The antibody Fv studied here covers a surface of a bacterial peptide carrier protein made up of a charged loop and neighbouring helices with exposed hydrophobic side chains. Structures and binding effects alike are model predictions, and experiments might show otherwise.

Target sequence: MDNVAQQPAEDLRRWLIDRVAGYVERPADGIDPSVPLGEYGLDSVLALAMASEIEDHLAISIDPAVLWDHPTIDALTTFLTTA

Starting design: VH: QVQLVQSGAEVKKPGSSVKVSCKASGGTFSNPTFSWVRQAPGQGLEWMGRIVPTVDIANYAQKFQGRVTITADESTSTAYMELSSLRSEDTAVYYCASRISDERDPDDWKFIWGQGTMVTVSS VL: DIQMTQSPSSLSASVGDRVTITCRASQGISKVLAWYQQKPGKAPKLLIYDASSLHTGVPSRFSGSGSGTDFTFTISSLQPEDIATYYCQQKKDTPKTFGGGTKVEIK

The predicted pose of the binder on its target:
């Protein structure tokens, strides 16, 4: 197992938590990465904004549907770091 | 200290339009959304809509759909709310609100409201 | 739309009294509920987010609880400066609707 890959995944998870917290108007420590983001009020417009920020942050292209296919921060982190 | 500063009070005739601005200022900050809420004299708070500047997409309460347009200018950290076809029952204080965090200290966050803009619609 | 039923619409209490206000959502909103204080002539101020978490600088006599559809806001010992109207707001779905408000007065 490549230990370097685990550090980027943990950094990405933290970054995602911080962005979601801003969009759903709460502190980062109020976001459980295993809970579906819709439970926090992340709607379709906010998901589009998240997808746009992920593309810029990682310098990649993603289908916005990825937020619906991987609706938790944990699932999204796994997808983005293994896909 | 970060603030939301709104444009000044307005007196309007029925059938006209009003555009209220809301500028986030007072430091280095992140504010990913702006919300608009109104309050008629002696009445409760009424959510009107929200803009997400990153994607320039707004959502509106159904009651205002077709009469309200919410926009944002990221370069000036300013949101705008325009309400058209004004009626006397649109007389209210209009507030903007946003979640603001200091970019230098992201744990220093607040949910803050603008001071309000009184819009009076009378003939 | 999610409707928020807030009660009572007004109340009168003495300094030092425990004050309780409720909100009921027409459908489940998890804990995605805020409580605001609004004093006459001023913008609202966030007191509680996530149903039970105090916003920075808010005195500990204010508290909230609940999940799903039923929520409670409490002032443990009413002070003269707590004269205000209090509102709940669900932030789970758009439109992010408010309760009708509760005007709190001192006897």
């Amino acid at each position: 197992m490549d230990n370097v890959a685990q550090q980027p995944a943990e950094d990405l998870r933290r970054w995602l938590i911080d962005r979601v917290a801003g969009y759903v108007e709460r502190p980062a420590d109020g976001i459980d990465p295993s809970v579906p983001l819709g439970e926090y009020g992340l709607d379709s417009v906010l998901a589009l904004a998240m997808a746009s920020e992920i593309e810029d942050h990682l310098a990649i292209s993603i289908d916005p549907a990825v937020l619906w296919d991987h609706p938790t921060i944990d699932a999204l982190t796994t997808f983005l770091t293994t896909a | 200290q970060v603030q939301l500063v709104q444009s000044g009070a307005e007196v309007k005739k029925p059938g006209s339009s009003v555009k209220v601005s809301c500028k986030a200022s007072g430091g280095t900050f992140s504010n990913p959304t702006f919300s608009w809420v109104r309050q008629a004299p002696g009445q409760g708070l009424e959510w009107m809509g929200r803009i997400v500047p990153t994607v320039d997409i707004a959502n509106y309460a159904q009651k205002f759909q077709g009469r309200v347009t919410i926009t944002a200018d990221e370069s000036t950290s300013t949101a705008y709310m325009e309400l058209s076809s004004l009626r006397s029952e649109d007389t209210a204080v209009y507030y903007c609100a946003s979640r603001i965090s200091d970019e230098r200290d992201p744990d220093d966050w607040k949910f803050i409201w603008g001071q309000g803009t009184m819009v009076t619609v009378s003939s | 739309d999610i409707q928020m039923t807030q009660s009572p619409s007004s109340l009168s209490a003495s300094v030092g009294d425990r004050v309780t206000i409720t909100c009921r959502a027409s459908q489940g909103i998890s804990k995605v509920l805020a409580w605001y204080q609004q004093k006459p002539g001023k913008a609202p101020k966030l007191l509680i987010y996530d149903a039970s978490s105090l916003h920075t600088g808010v005195p500990s006599r204010f508290s909230g609880s609940g999940s799903g559809t039923d929520f409670t806001f409490t002032i443990s010992s009413l002070q003269p400066e707590d004269i205000a109207t209090y509102y709940c707001q669900q932030k789970k779905d758009t439109p992010k609707t408010f309760g009708g408000g509760t005007k709190v007065e001192i006897k």

Numbering is sequential along each chain. Binder residues are labelled heavy-chain or light-chain; all others belong to the target.

## Variant 1

Heavy-chain Pro32Val replaces a CDR-H1 proline resting on target Gly22 and Tyr23. In this variant, the predicted interaction is weakened. Valine keeps only Tyr23, and heavy-chain Thr33 loses its hydrogen bond to Glu25, suggesting that the rigid proline positions the loop.

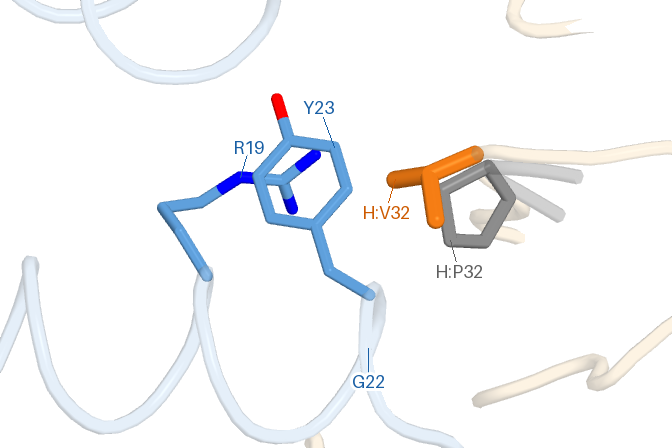
Heavy-chain Pro32Val near Arg19, Gly22 and Tyr23, with the old side chain gray, the new one orange and target residues blue. Here and below, any dashes link polar atoms that lie close in one sampled model; only those that persist from model to model count as bonds in the text.

## Variant 2

Heavy-chain Asn59Tyr alters a residue grazing Val45, and light-chain Lys91Asn one salt-bridged to Glu25. Together they render the binder less potent in the model. The tyrosine contacts Asp43 and Val45, and the asparagine bonds to the Glu25 backbone. However, the pose shifts and heavy-chain Arg50 loses its salt bridge to Asp43; two lost charge pairs may outweigh the gains.

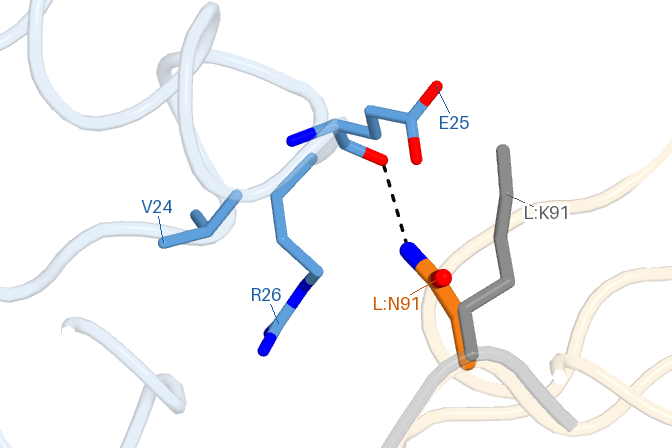
Light-chain Lys91Asn near Val24, Glu25 and Arg26, with the old binder laid onto the new pose.

## Variant 3

Light-chain Lys91Arg and Lys92Val replace CDR-L3 lysines contacting Glu25 and Glu39, respectively. Predicted affinity falls below that of the best design so far. Arginine preserves the salt bridge, but valine only brushes Gly38 and Gly41. Losing Glu39 may contribute, though neither mutation is isolated.

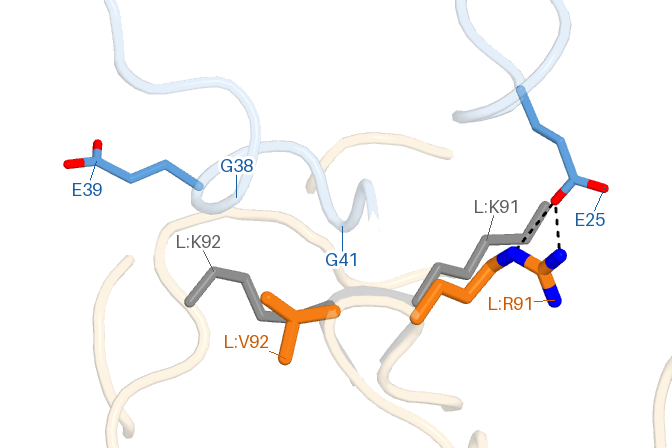
Light-chain Lys91Arg and Lys92Val near Glu25, Gly38, Glu39 and Gly41.

## Variant 4

Light-chain Val32Tyr enlarges a CDR-L1 residue lying against Tyr40. Should it be adopted, the target is expected to be held far more weakly. The model finds no reliable binding arrangement, possibly because the ring lacks room.

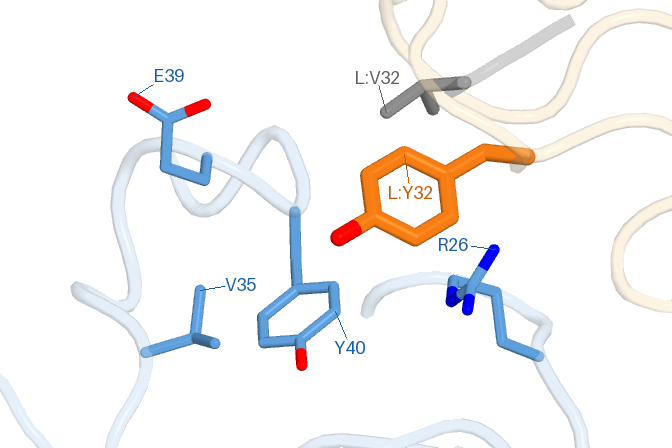
Light-chain Val32Tyr near Arg26, Val35, Glu39 and Tyr40.

## Variant 5

Heavy-chain Val52Ile alters a contact with Val45 and Leu46. Heavy-chain Arg99Leu accompanies it, replacing a residue touching Gly22, Glu25 and the Arg26 backbone. The modelled interaction is weakened. The pose shifts, with isoleucine on Tyr23 and leucine on Arg26 and Pro27, while heavy-chain Pro32 loses its packing. Either mutation could cause this rearrangement.

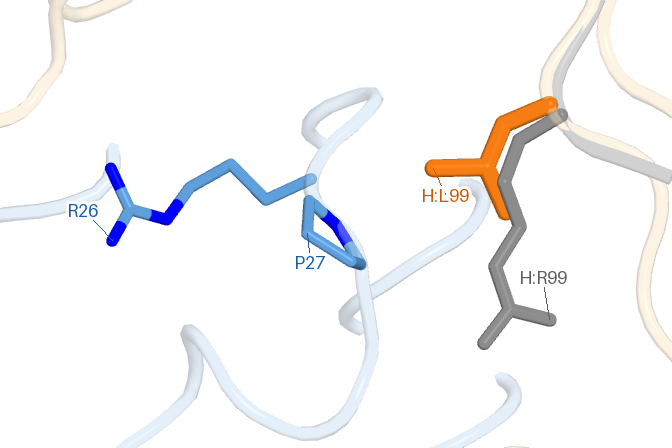
Heavy-chain Arg99Leu near Arg26 and Pro27, with the old binder laid onto the new pose.

## Variant 6

Heavy-chain Asp107Tyr changes a CDR-H3 residue without steady target contact. It leaves the binder about equally potent in the model and is not adopted. The ring meets Ala28 and Asp29, and heavy-chain Thr54 gains a hydrogen bond to Tyr23, apparently to little benefit.

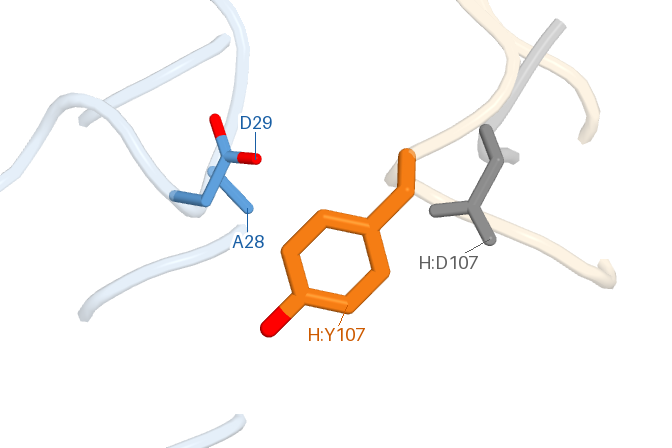
Heavy-chain Asp107Tyr near Ala28 and Asp29.

## Variant 7

Light-chain Asp50Asn neutralizes a CDR-L2 residue salt-bridged to Arg26. Computed affinity diminishes. Asparagine still lies against Arg26 and hydrogen-bonds to it, but at this close range an amide may be a poorer partner than a carboxylate.

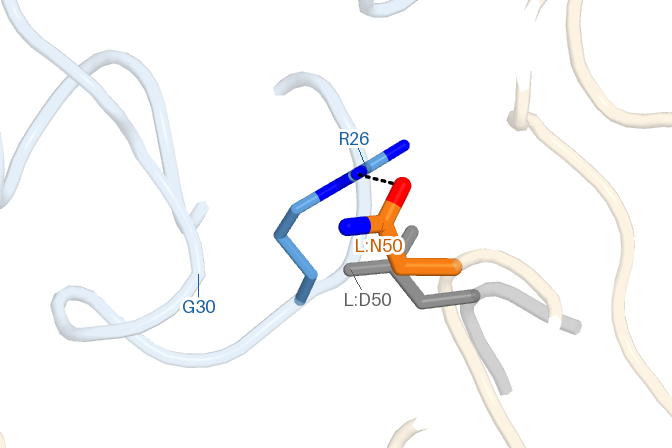
Light-chain Asp50Asn near Arg26 and Gly30.

## Variant 8

Heavy-chain Asn59Leu alters the marginal Val45 contact, and light-chain Tyr49His replaces a framework residue resting on Pro27. With both, the target is predicted to be held far more weakly. No dependable pose emerges, so contacts cannot explain the loss.

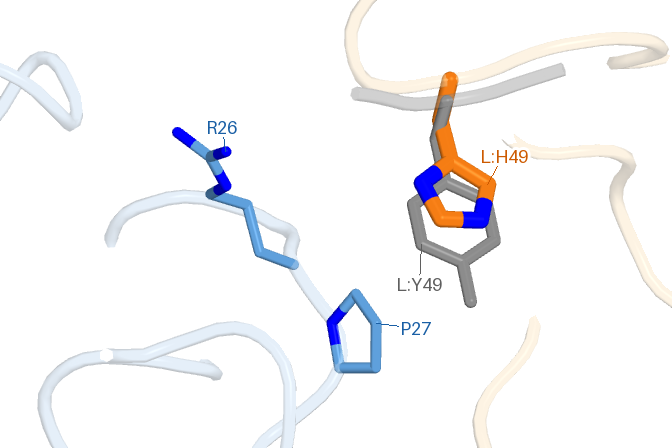
Light-chain Tyr49His near Arg26 and Pro27.

## Variant 9

Heavy-chain Ser35Ile replaces a small polar residue just within reach of Glu25. The predicted interaction is weakened. Isoleucine adds no packing, and heavy-chain Thr33 loses its bond to Glu25; nonpolar bulk here may disturb the carboxylate.

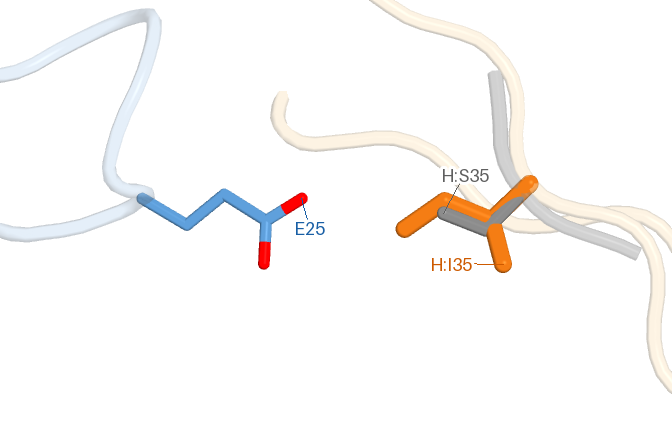
Heavy-chain Ser35Ile near Glu25.

## Variant 10

Heavy-chain Asp107Tyr, at a position lacking steady contact, is paired with light-chain Asp50Gly, which removes the side chain salt-bridged to Arg26. The pair renders the binder more potent in the model, and both mutations are carried forward. Tyrosine again meets Ala28 and Asp29, while glycine scarcely reaches Arg26.

Since the tyrosine alone is neutral, the gain seems to require the glycine, alone or in combination. Unlike asparagine, glycine may free space around Arg26, although the contacts do not establish this.

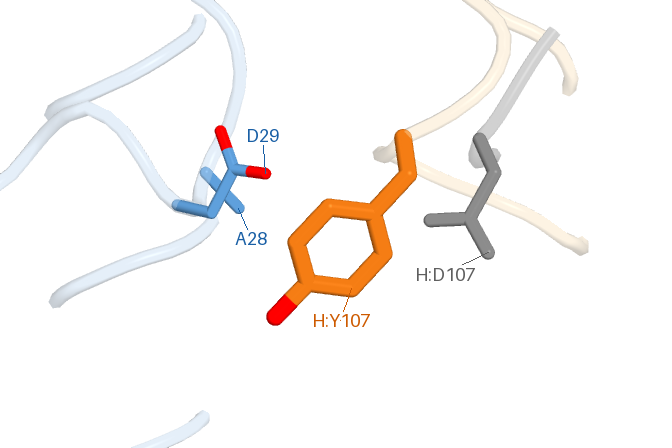
Heavy-chain Asp107Tyr near Ala28 and Asp29.

## Variant 11

Heavy-chain Thr33Val removes a hydroxyl bonded to Glu25, and heavy-chain Asn59Trp adds bulk near Val45. Predicted affinity falls far below that of the best design so far. Valine meets Tyr23, tryptophan finds no steady partner, and heavy-chain Val52 loses Val45 and Leu46. Disruption of this hydrophobic patch is a plausible cause.

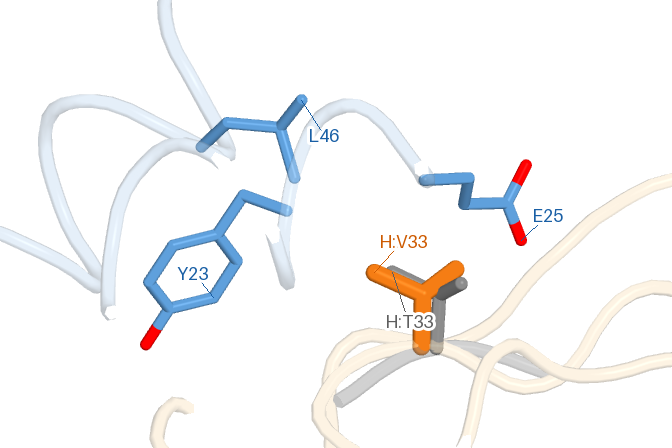
Heavy-chain Thr33Val near Tyr23, Glu25 and Leu46.

## Variant 12

Heavy-chain Thr33Ile replaces the same Glu25 partner, and light-chain Lys31Asn changes a residue at the edge of Arg26. With both, the target is expected to be held more tightly, and the pair is carried forward. Isoleucine spans Tyr23 and Leu46, while asparagine hydrogen-bonds to Arg26. Added hydrophobic packing and reduced charge repulsion may each contribute.

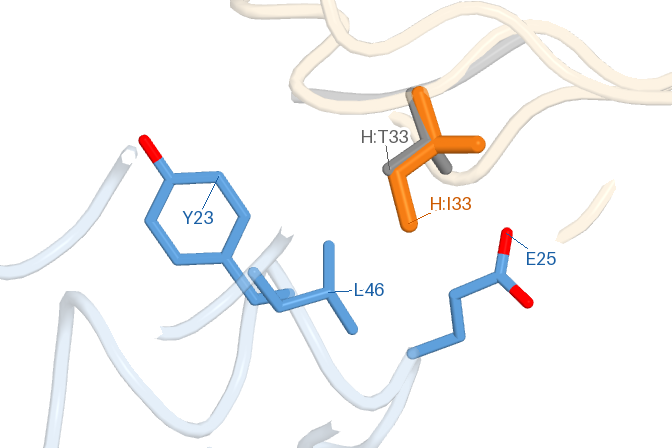
Heavy-chain Thr33Ile near Tyr23, Glu25 and Leu46.

## Variant 13

Heavy-chain Ile33Ala shortens the residue spanning Tyr23 and Leu46, and heavy-chain Phe111Lys replaces a ring against Glu25. The modelled interaction is weakened. Lysine forms a salt bridge with Glu25, but alanine makes no steady contact and heavy-chain Thr54 loses its bond to Tyr23. The new charge pair seemingly cannot offset the losses.

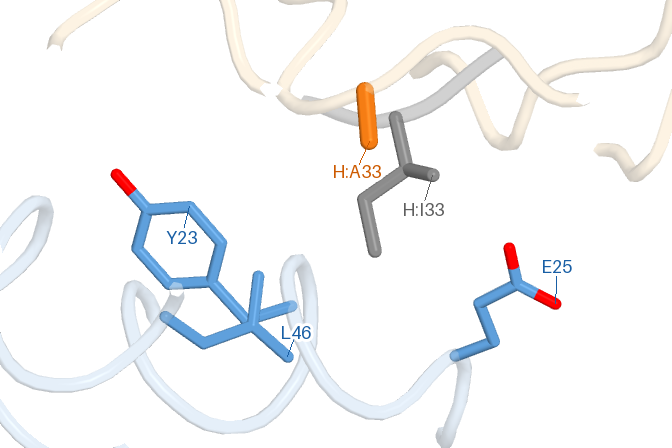
Heavy-chain Ile33Ala near Tyr23, Glu25 and Leu46.

## Variant 14

Heavy-chain Val55Asp and Ile57Gly replace CDR-H2 residues covering Leu48 and Ala49, and Val45, respectively. They render the binder far less potent in the model. No credible pose is found, perhaps because neither a charge nor a missing side chain complements this nonpolar helix face.

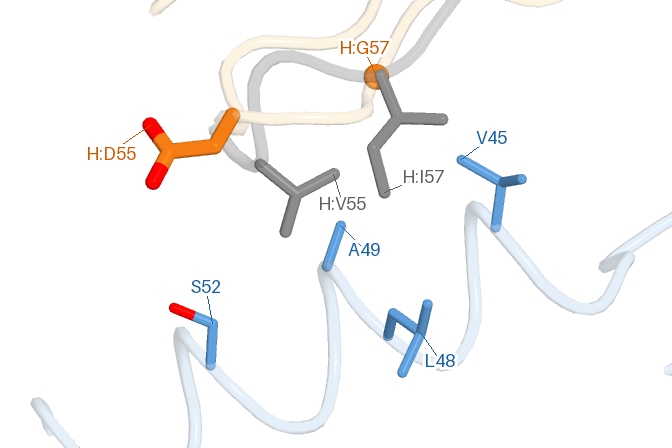
Heavy-chain Val55Asp and Ile57Gly near Val45, Leu48, Ala49 and Ser52, with the variant laid onto the earlier pose.

## Variant 15

Heavy-chain Arg99Phe replaces the CDR-H3 residue touching Gly22, Glu25 and the Arg26 backbone. Predicted affinity improves over the best design so far, and the mutation is carried forward. The ring lies across Ala21, Glu25, Arg26 and Pro27. Heavy-chain Trp109 leaves the last two, while heavy-chain Tyr107 gains Arg14 and Asp18. A flat ring probably suits this loop and lets CDR-H3 settle against the adjoining helix.

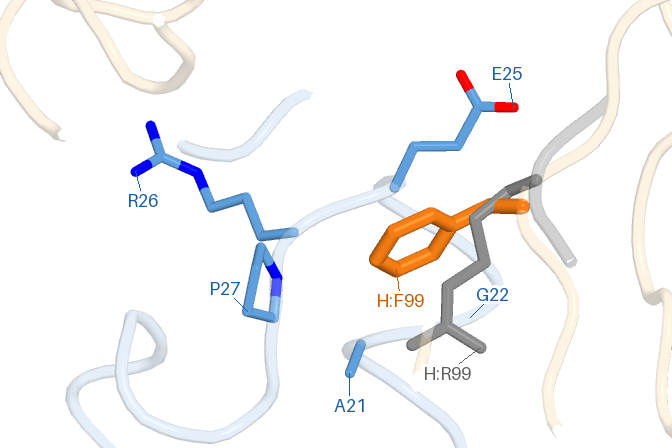
Heavy-chain Arg99Phe near Ala21, Gly22, Glu25, Arg26 and Pro27.

## Variant 16

Heavy-chain Phe99Trp enlarges the ring spanning Ala21 and Glu25 to Pro27. The target is expected to be held about equally tightly, and phenylalanine stays. Tryptophan bonds to the backbones of Ala21 and Arg26, but heavy-chain Trp109 loses packing on Asp18 and Ala21, so the changes may cancel.

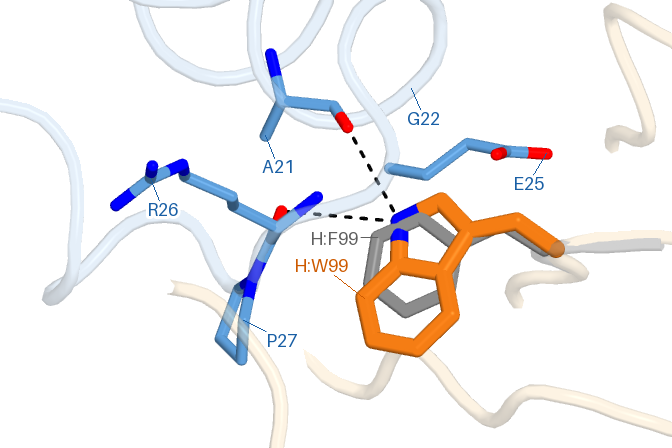
Heavy-chain Phe99Trp near Ala21, Gly22, Glu25, Arg26 and Pro27.

## Variant 17

Heavy-chain Phe99Trp, at the same loop contact, is combined with heavy-chain Val52Tyr, which replaces a residue against Val45. The predicted interaction is greatly weakened. Tryptophan remains on the loop, but tyrosine reaches Arg19 and Tyr23 instead of Val45, and neighbouring CDR-H2 contacts with Leu48 and Ala49 are lost. Because tryptophan alone is tolerated, the bulky tyrosine is the likelier cause.

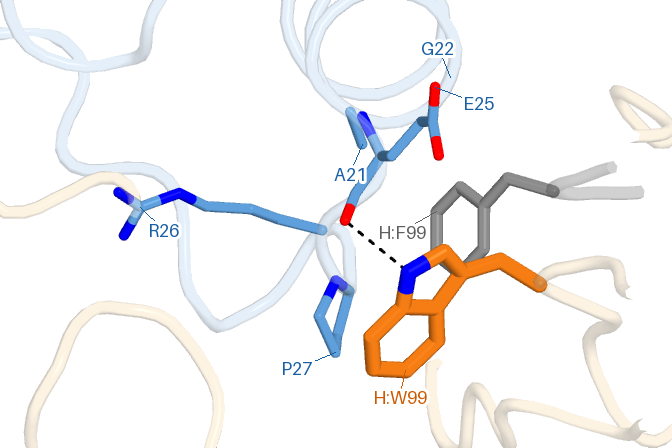
Heavy-chain Phe99Trp near Ala21, Gly22, Glu25, Arg26 and Pro27.

## Variant 18

Heavy-chain Phe99Tyr adds a hydroxyl to the ring over Ala21 and Glu25 to Pro27. It renders the binder neither more nor less potent in the model and is not adopted. Tyrosine exchanges Pro27 for Gly22, suggesting that aromatic packing matters more than the particular ring.

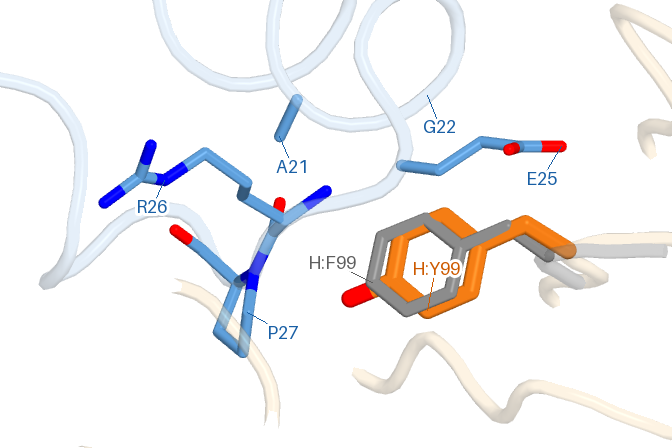
Heavy-chain Phe99Tyr near Ala21, Gly22, Glu25, Arg26 and Pro27.

## Final design and target preferences

Variant 15 is the best design overall, with a confidently modelled interface and far stronger predicted binding than the starting design. It carries heavy-chain Thr33Ile, Arg99Phe and Asp107Tyr, and light-chain Lys31Asn and Asp50Gly.

Final design: VH: QVQLVQSGAEVKKPGSSVKVSCKASGGTFSNPIFSWVRQAPGQGLEWMGRIVPTVDIANYAQKFQGRVTITADESTSTAYMELSSLRSEDTAVYYCASFISDERDPYDWKFIWGQGTMVTVSS VL: DIQMTQSPSSLSASVGDRVTITCRASQGISNVLAWYQQKPGKAPKLLIYGASSLHTGVPSRFSGSGSGTDFTFTISSLQPEDIATYYCQQKKDTPKTFGGGTKVEIK

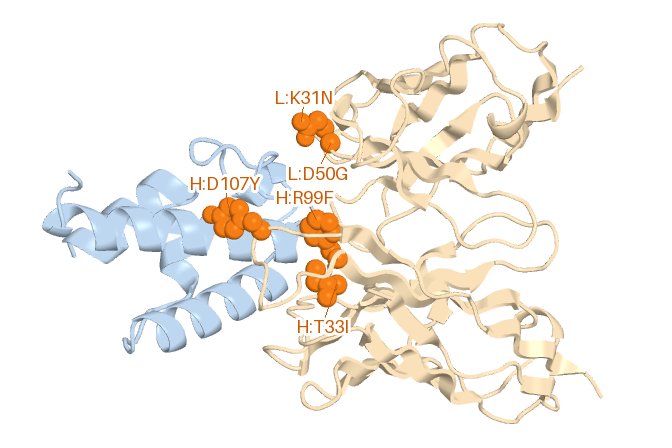
The final complex, with the target pale blue, the binder pale orange and side chains that differ from the start as orange spheres.

The predictions favor aliphatic coverage of the target's hydrophobic face: heavy-chain Pro32 and Ile33 on Tyr23, the latter also reaching Leu46, and heavy-chain Val52, Val55 and Ile57 along Val45, Leu48 and Ala49. They favor an aromatic ring at heavy-chain position 99 over the Glu25 to Pro27 loop, with heavy-chain Tyr107 and Trp109 against the helix bearing Asp18.

The preferred design retains salt bridges from heavy-chain Arg50 to Asp43 and light-chain Lys91 to Glu25, and keeps light-chain Lys92 on Glu39. Around Arg26, it combines light-chain Asn31, Tyr49 and Gly50.

The predictions disfavor tyrosine at light-chain position 32 or heavy-chain position 52, isoleucine at heavy-chain position 35, asparagine at light-chain position 50, and stripping hydrophobic side chains from CDR-H2. Replacing heavy-chain Asn59 also warrants caution, although every unfavorable variant there includes a second mutation.